Edits to a minibinder against a GGDEF domain-containing protein

The target was a GGDEF domain-containing protein from Candidatus Rokubacteria bacterium.

Target sequence: MLETIERQAGEIKSLGARLDGAYRDLESANLRLKETSFKDDVTGLYNRRFFTIRLEEEISRYRRFNHPLSIVVLDLDHFKQVNDELGHQVGDETLRAVAQVLTKHSRGLNVVSRYGGDEFTMLLVETPKAGARVYAERIRALLAEQSFPHGRTVTGSLGIASLPEDDVTTAR

Starting binder: DFEEVYRAKNRRVMKNRFVVDGKEWLLAIITYITPSGERRVRAYLLPVEREPELVREIEELARSV

Computed backbone of the complex, before any changes:
Amino acid sequence: MLETIERQAGEIKSLGARLDGAYRDLESANLRLKETSFKDDVTGLYNRRFFTIRLEEEISRYRRFNHPLSIVVLDLDHFKQVNDELGHQVGDETLRAVAQVLTKHSRGLNVVSRYGGDEFTMLLVETPKAGARVYAERIRALLAEQSFPHGRTVTGSLGIASLPEDDVTTAR
Amino acid sequence: DFEEVYRAKNRRVMKNRFVVDGKEWLLAIITYITPSGERRVRAYLLPVEREPELVREIEELARSV
């Protein structure tokens, strides 16, 4: 009787330890899957999927609390020419240099993502359109001054969308 | 889900529609090339019922390009 109870208690402890280990392994694997599914392999920035999730969250905050938000879209000028003339490795180095500028000059709550091949999107939380214009102009100037590995100037074209400004206006 | 709804030599329109708390929203990104060869970007974030205003904007870009 007592020996049977002690054996079952030992088995329960062993099962508990194995379950805890399996749970930790599952959490680690899930974290790695999220990171690979949300990050751009070339730049290390967030990808379009993550940007969309965060944008939906910020639109919800806008609707519930009237917190403004802005999106800044950056398109690199003549990036195909960099790839065609200097090769895709130099093109990738260019993208990484742009990503570093964007990350360095963006607040931690903001989302910096690579949306496409030469397109980047920045979600600016609690930032009205006027603040987004200041940010976009700063990014434009910083890129124009950036020393790229290939020695060429790389410039960008930027667009802005903002709430509430784009939601409430009837004239454009 | 992001969708390319128009593409021409000088212009591309990309739209992404999504629902937030029962209301449908549109993110639209319009990239185009001016006659001088410069790339331009316009972005729009608006409720889907406002999409006809965006369509007029796209049509005006087509005439100016």

All structures and binding changes here were predicted by computation, and none was observed in an experiment.

Trial 1 put lysine in place of Thr31, on the binder's second strand, where the threonine only grazed the target's Asp75 and Glu119. Binding with the lysine was predicted to hold, and the starting design remained the reference. Lys31 formed salt bridges with both acidic residues. Exposed charge pairs often repay little more than the cost of displacing water, which may explain why they brought no gain.

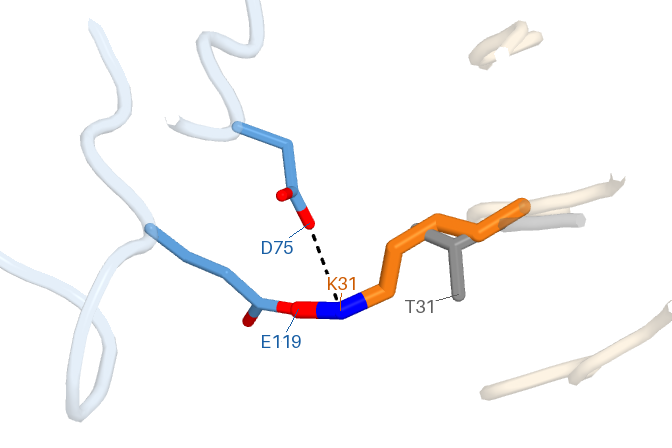
Lysine in place of Thr31 beside the target's Asp75 and Glu119, with the old side chain gray, the new one orange and target residues blue. Each close-up shows one of several predicted models, with close polar atoms joined by dashes; only those that persist from model to model count as bonds in the text.

Trial 2 put asparagine in place of Ala62, a residue of the binder's second helix with no lasting target contact. Predicted engagement was comparable to the reference, which was kept. Asn62 also stayed clear of the target, so its added polarity probably mattered little.

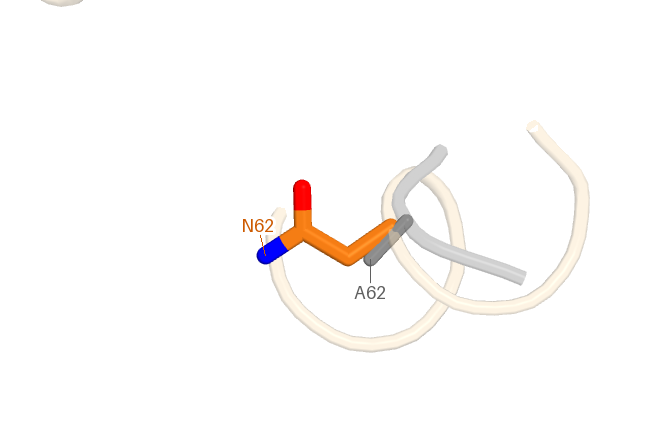
Asparagine in place of Ala62, with no target residue near enough to draw.

Trial 3 put glutamate in place of Val20, on the first strand. The valine lay against the target's helical Glu56, Ile59 and Ser60, and its backbone hydrogen-bonded to Arg63. The computed direction of binding was steeply downward, and the edit was dropped. Glu20 gained a hydrogen bond to Ser60 and a salt bridge with Arg63 but left Glu56, while the binder's Asp21 lost its hydrogen bonds to Ser60 and Arg63. A longer, charged side chain probably fitted poorly against this helix and disturbed its neighbors.

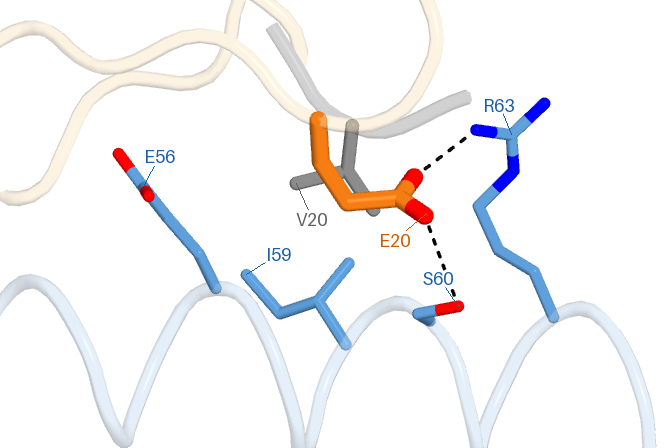
Glutamate in place of Val20, with the target's Glu56, Ile59, Ser60 and Arg63.

Trial 4 put aspartate in place of Glu53, which brushed the target's Thr170 from the second helix. Binding with aspartate was expected to stay level, leaving the reference unchanged. Asp53 made the same faint contact, so shortening this peripheral acid apparently altered little.

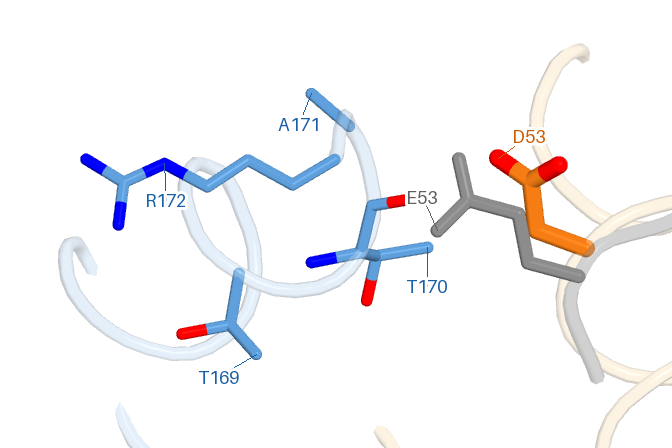
Aspartate in place of Glu53, with the target's Thr169, Thr170, Ala171 and Arg172.

Trial 5 put tyrosine in place of Glu57, also in the second helix and only just within reach of the target's Arg172. Modelled engagement matched the reference, and the edit was not retained. Tyr57 rested against Arg172. Aromatic rings pair well with arginine, but this one ends the target chain and may be too mobile to offer much.

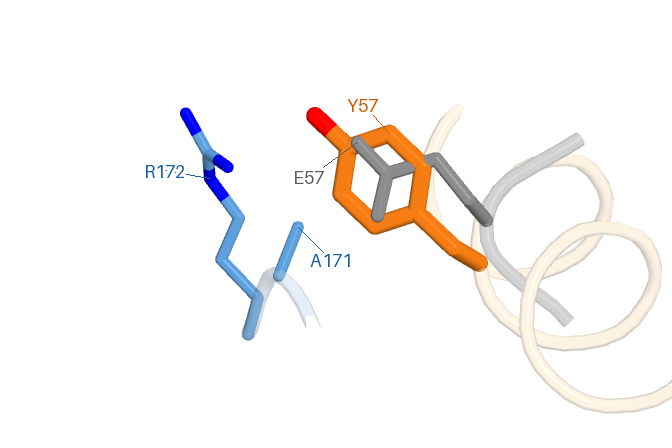
Tyrosine in place of Glu57, with the target's Ala171 and Arg172.

Trial 6 put arginine in place of Leu45, a third-strand residue that nestled against the target's Ile59 and Leu163. Predicted binding fell sharply, and the reference stood. The variant could not be placed on the target with confidence, so its contacts were unknown. A long, charged side chain was probably a poor substitute for leucine on this hydrophobic patch.

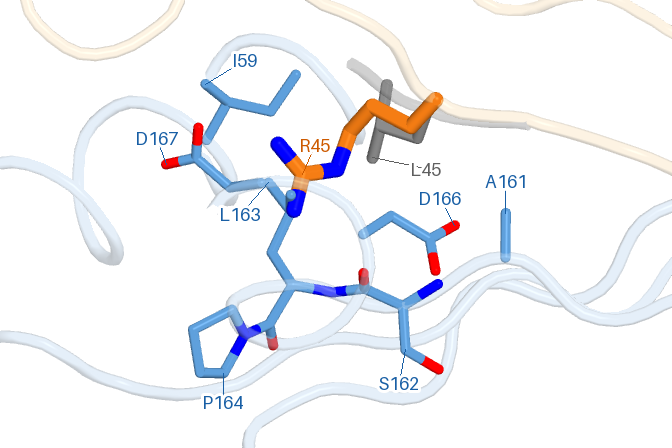
Arginine in place of Leu45, overlaid on the reference pose, with target residues including Ile59, Leu163 and Asp167.

Trial 7 put leucine in place of Trp25, whose ring reached from the second strand across the target's Ile59, Tyr62, Arg63 and Leu163. Binding with leucine was predicted to worsen greatly, and the edit was discarded. Leu25 kept only Ile59, and the binder shifted on the target. Hydrophobic character alone seemed insufficient without the breadth of the indole ring.

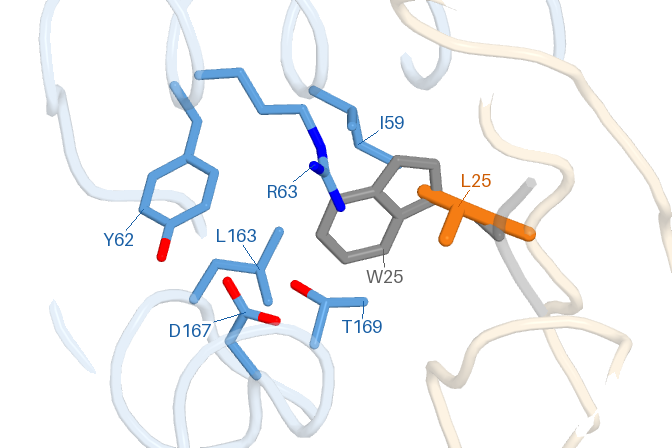
Leucine in place of Trp25, with target residues including Ile59, Tyr62, Arg63 and Leu163.

Trial 8 put valine in place of Trp25, the ring covering the target's Ile59, Tyr62, Arg63 and Leu163. Computed engagement was far below the reference, so tryptophan stayed. Val25 scarcely reached Arg63, and the binder's Leu45 lost contact with the target's Ile59. As with leucine, the smaller side chain probably left this surface uncovered.

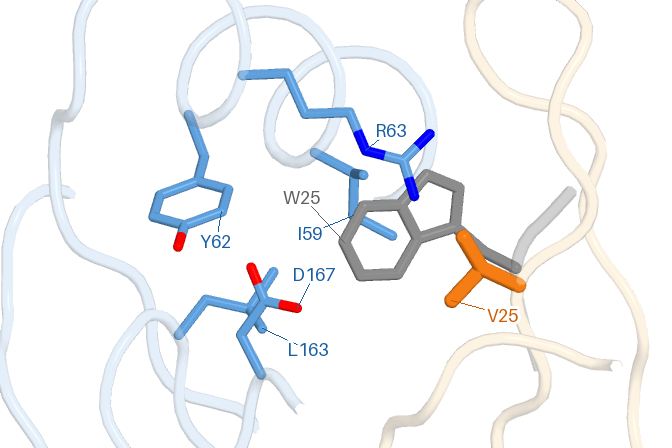
Valine in place of Trp25, with the target's Ile59, Tyr62, Arg63, Leu163 and Asp167.

Trial 9 put alanine in place of Leu45, which sat on the target's Ile59 and Leu163. The predicted direction was strongly downward, and the edit was set aside. Ala45 had no lasting contact, and the binder moved. Together with the arginine result, this suggested that the position needed both hydrophobicity and enough bulk to reach the patch.

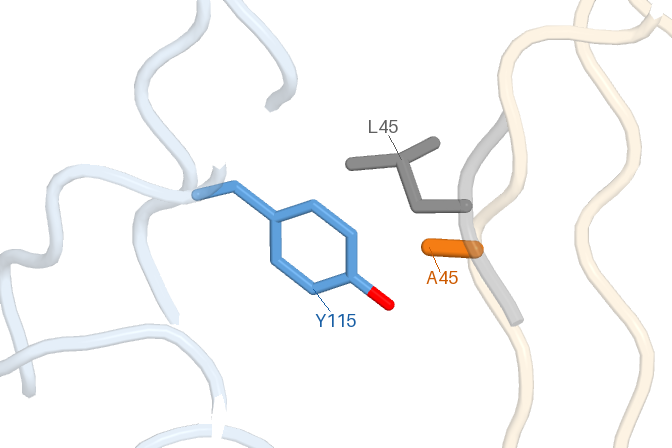
Alanine in place of Leu45, with the earlier binder overlaid on the new pose and the target's Tyr115 drawn.

Trial 10 put proline in place of Glu53, the second-helix residue that lightly touched the target's Thr170. Binding with proline was predicted to improve, and this design became the reference. Pro53 itself made no steady target contact. Elsewhere, the binder's Asn16 gained a hydrogen bond to the target's Thr52, Leu45 reached Leu55, and Arg50 formed a salt bridge with Asp167, while Phe2 left the target's Tyr115. Proline restricts the backbone and may have adjusted how the binder sat, an indirect effect that aspartate here would not have offered.

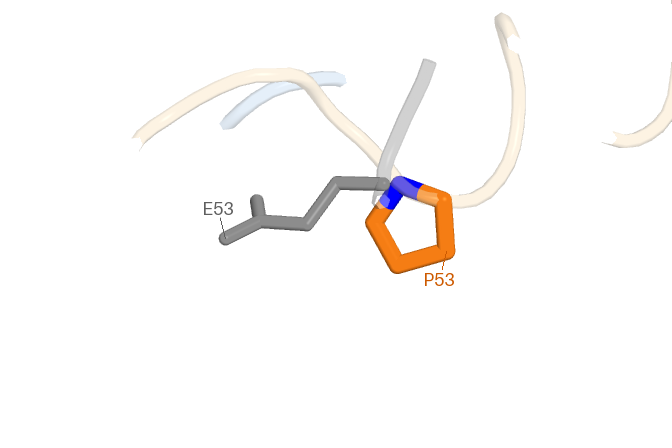
Proline in place of Glu53, with the earlier binder overlaid on the new pose and no target residue near enough to draw.

Trial 11, now with Pro53 carried forward, put alanine in place of Val20, which contacted the target's Glu56, Ile59, Ser60 and Arg63. Predicted engagement was comparable to the reference, and valine was kept. Ala20 still lay against Glu56 and Ile59, though it lost the other contacts. A small nonpolar side chain appeared sufficient here.

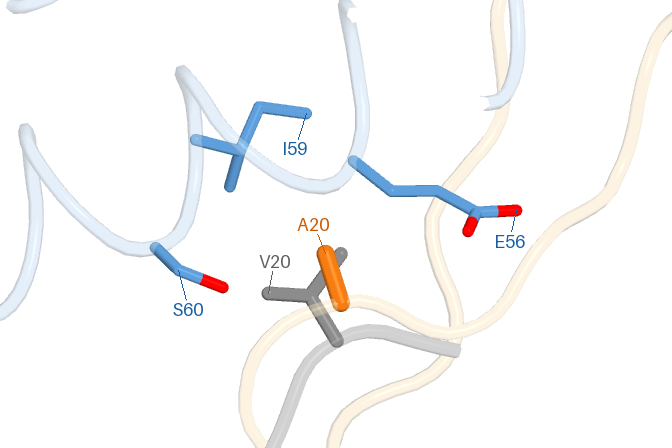
Alanine in place of Val20, with the target's Glu56, Ile59 and Ser60.

Trial 12 put tyrosine in place of Phe2, near the binder's N-terminus, which had no steady target contact in the current reference. Computed binding went down, and the edit was dropped. Tyr2 lay against the target's Arg48 and Tyr115, and the binder's Thr31 gained a hydrogen bond to Asp75, while its Arg50 lost the salt bridge with Asp167. These mixed changes did not clearly explain the decline.

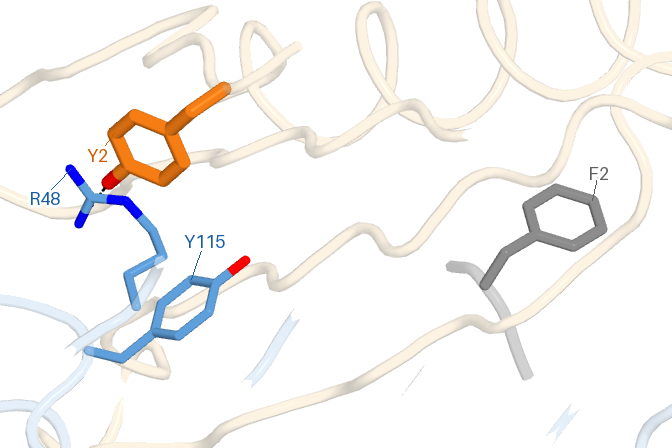
Tyrosine in place of Phe2, with the earlier binder overlaid on the new pose and the target's Arg48 and Tyr115 drawn.

Trial 13 put glutamate in place of Leu45, which now touched the target's Leu55, Ile71 and Leu163. Binding with glutamate was predicted to worsen markedly, and the reference was unchanged. No reliable bound arrangement emerged. Burying a carboxylate among hydrophobic residues is costly, and the target's nearby Asp166 and Asp167 may have added repulsion.

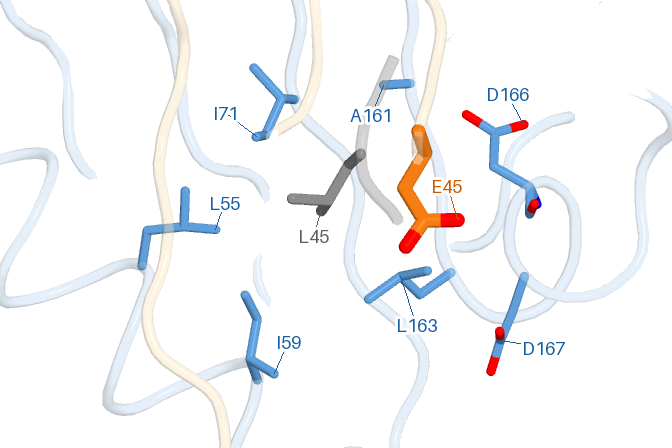
Glutamate in place of Leu45, overlaid on the reference pose, with target residues including Leu55, Ile71, Leu163 and Asp167.

Trial 14 put histidine in place of Arg50, a loop residue that formed a salt bridge with the target's Asp167 and hydrogen-bonded to its backbone. Modelled engagement was similar to the reference, and the edit was not adopted. His50 leaned on the target's Val168 instead, and the binder's Arg12 gained a salt bridge with Asp118. The link to Asp167 seemed dispensable, or at least replaceable.

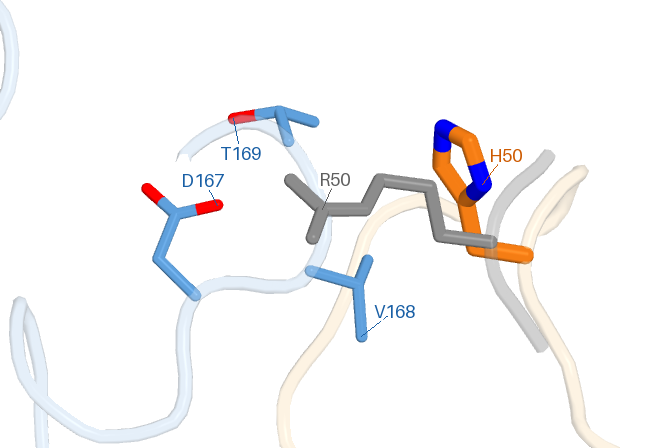
Histidine in place of Arg50, with the target's Asp167, Val168 and Thr169.

Trial 15 put histidine in place of Val20, which faced the target's Glu56, Ile59 and Ser60 and bonded through its backbone to Arg63. The predicted direction was sharply downward, so valine remained. His20 retained only Ser60, and the binder's Trp25 lost contact with Arg63. Since alanine was tolerated and glutamate was not, the site probably had little room for larger, polar side chains.

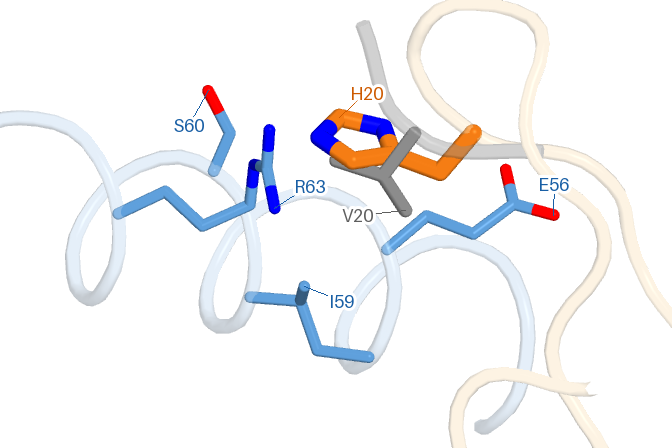
Histidine in place of Val20, with the target's Glu56, Ile59, Ser60 and Arg63.

Trial 16 put arginine in place of Leu45, this time in the Pro53 design, where the leucine met the target's Leu55, Ile71 and Leu163. Binding with arginine was again predicted to be much weaker, and the edit was discarded. Its placement on the target remained uncertain. Both charge signs had now fared badly, which pointed to lost hydrophobic packing as the likely common cause.

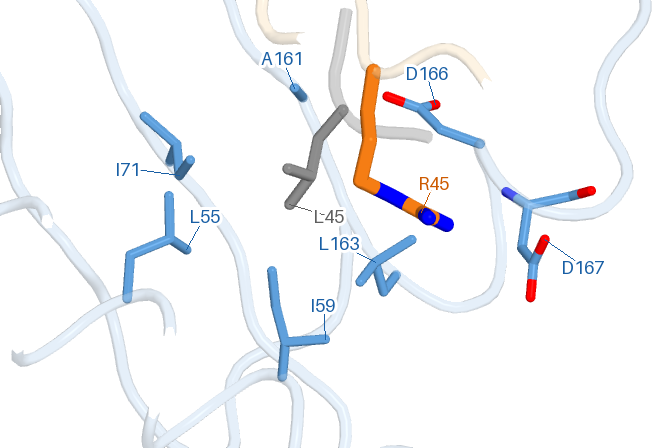
Arginine in place of Leu45, overlaid on the Pro53 design's pose, with target residues including Leu55, Ile59, Ile71 and Leu163.

Trial 17 put serine in place of Asp21, in the loop after the first strand. The aspartate hydrogen-bonded to the target's Ser60 and, through the backbone, to Arg63. Expected engagement was comparable to the reference, which was retained. Ser21 only skimmed those residues, suggesting that these hydrogen bonds contributed little on balance.

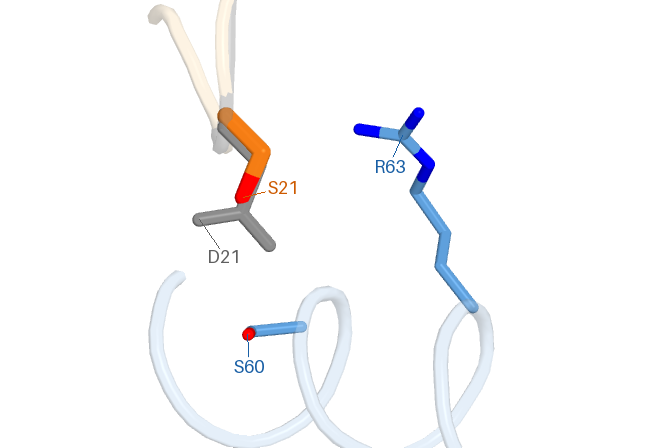
Serine in place of Asp21, with the target's Ser60 and Arg63.

Trial 18 put lysine in place of Arg50, the loop residue paired with the side chain and backbone of the target's Asp167. The computed direction of binding was upward, and this design became the reference. Lys50 had no lasting target contact. The binder's Val41 gained contact with the target's Leu158, while Asn16 lost Thr52 and Leu27 lost Ile71. The contacts did not account for the gain, although they agreed with the histidine result that the Asp167 pairing was unnecessary.

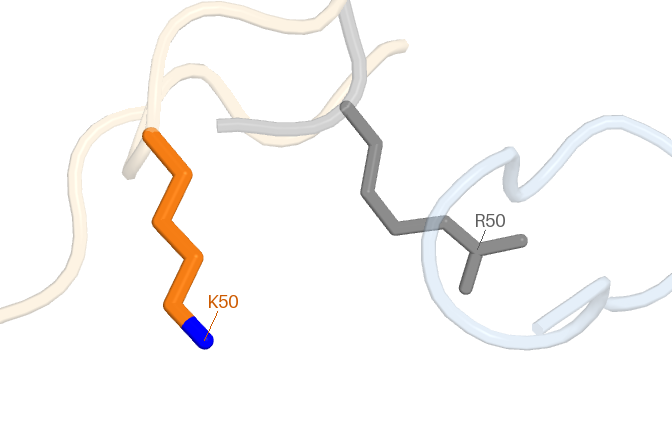
Lysine in place of Arg50, with the earlier binder overlaid on the new pose and no target residue near enough to draw.

Trial 19, with Pro53 and Lys50 carried forward, put leucine in place of Phe18, which lay from the first strand against the target's Leu55, Glu56 and Ile59. Binding with leucine was predicted to hold, and the reference stayed. Leu18 kept Leu55 and Glu56 but lost Ile59. A sizable aliphatic side chain apparently did enough of the ring's work.

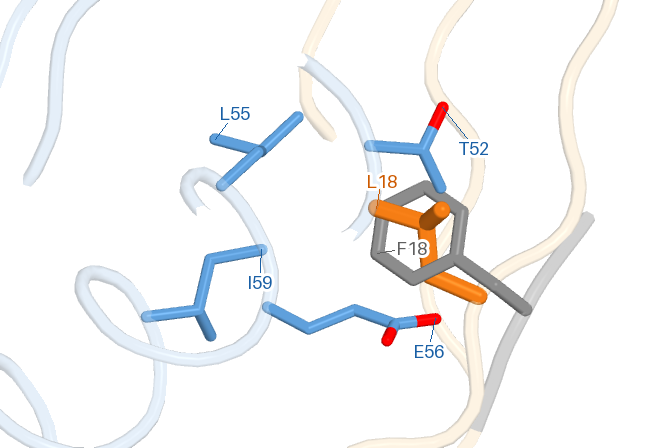
Leucine in place of Phe18, with the target's Thr52, Leu55, Glu56 and Ile59.

The best design overall came from trial 18, with lysine in place of Arg50 and proline in place of Glu53. It was predicted to bind better than the start, and its interface was modelled with confidence.

Final binder: DFEEVYRAKNRRVMKNRFVVDGKEWLLAIITYITPSGERRVRAYLLPVEKEPPLVREIEELARSV

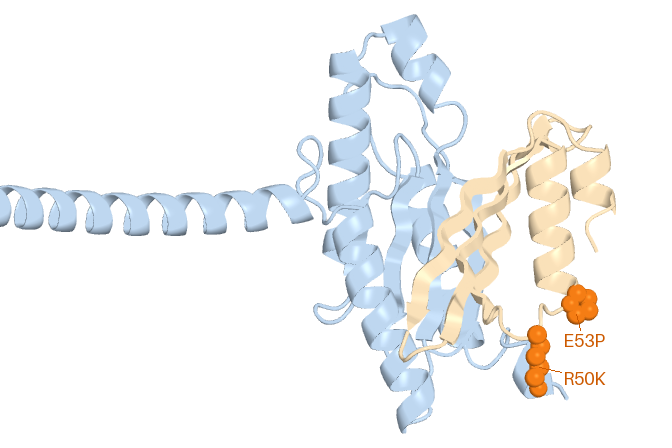
The whole final complex, with the target pale blue, the binder pale orange and the side chains at Lys50 and Pro53 as orange spheres.

For this target, the predictions favored a binder whose strands cover the largely hydrophobic surface around the target's Leu55, Ile59, Tyr62 and Leu163. On the binder, they favored a broad aromatic ring at position 25, a leucine-sized hydrophobic group at 45, a small nonpolar residue such as valine or alanine at 20, and phenylalanine or leucine at 18. They weighed heavily against shrinking Trp25 or Leu45, putting either charge at 45, and placing larger polar residues at 20.

In the final model, the binder's Ile29 and Val41 also lay against the target's Val73, while its Arg12 and Arg39 paired with the acidic patch of Asp75, Asp77 and Glu119, but those positions were never varied. New salt bridges or aromatic contacts from binder positions 2, 31 and 57 brought no predicted gain. The predictions did favor Lys50 and Pro53, neither of which steadily touched the target, so the most promising approach was to preserve the hydrophobic center and vary the residues outside it.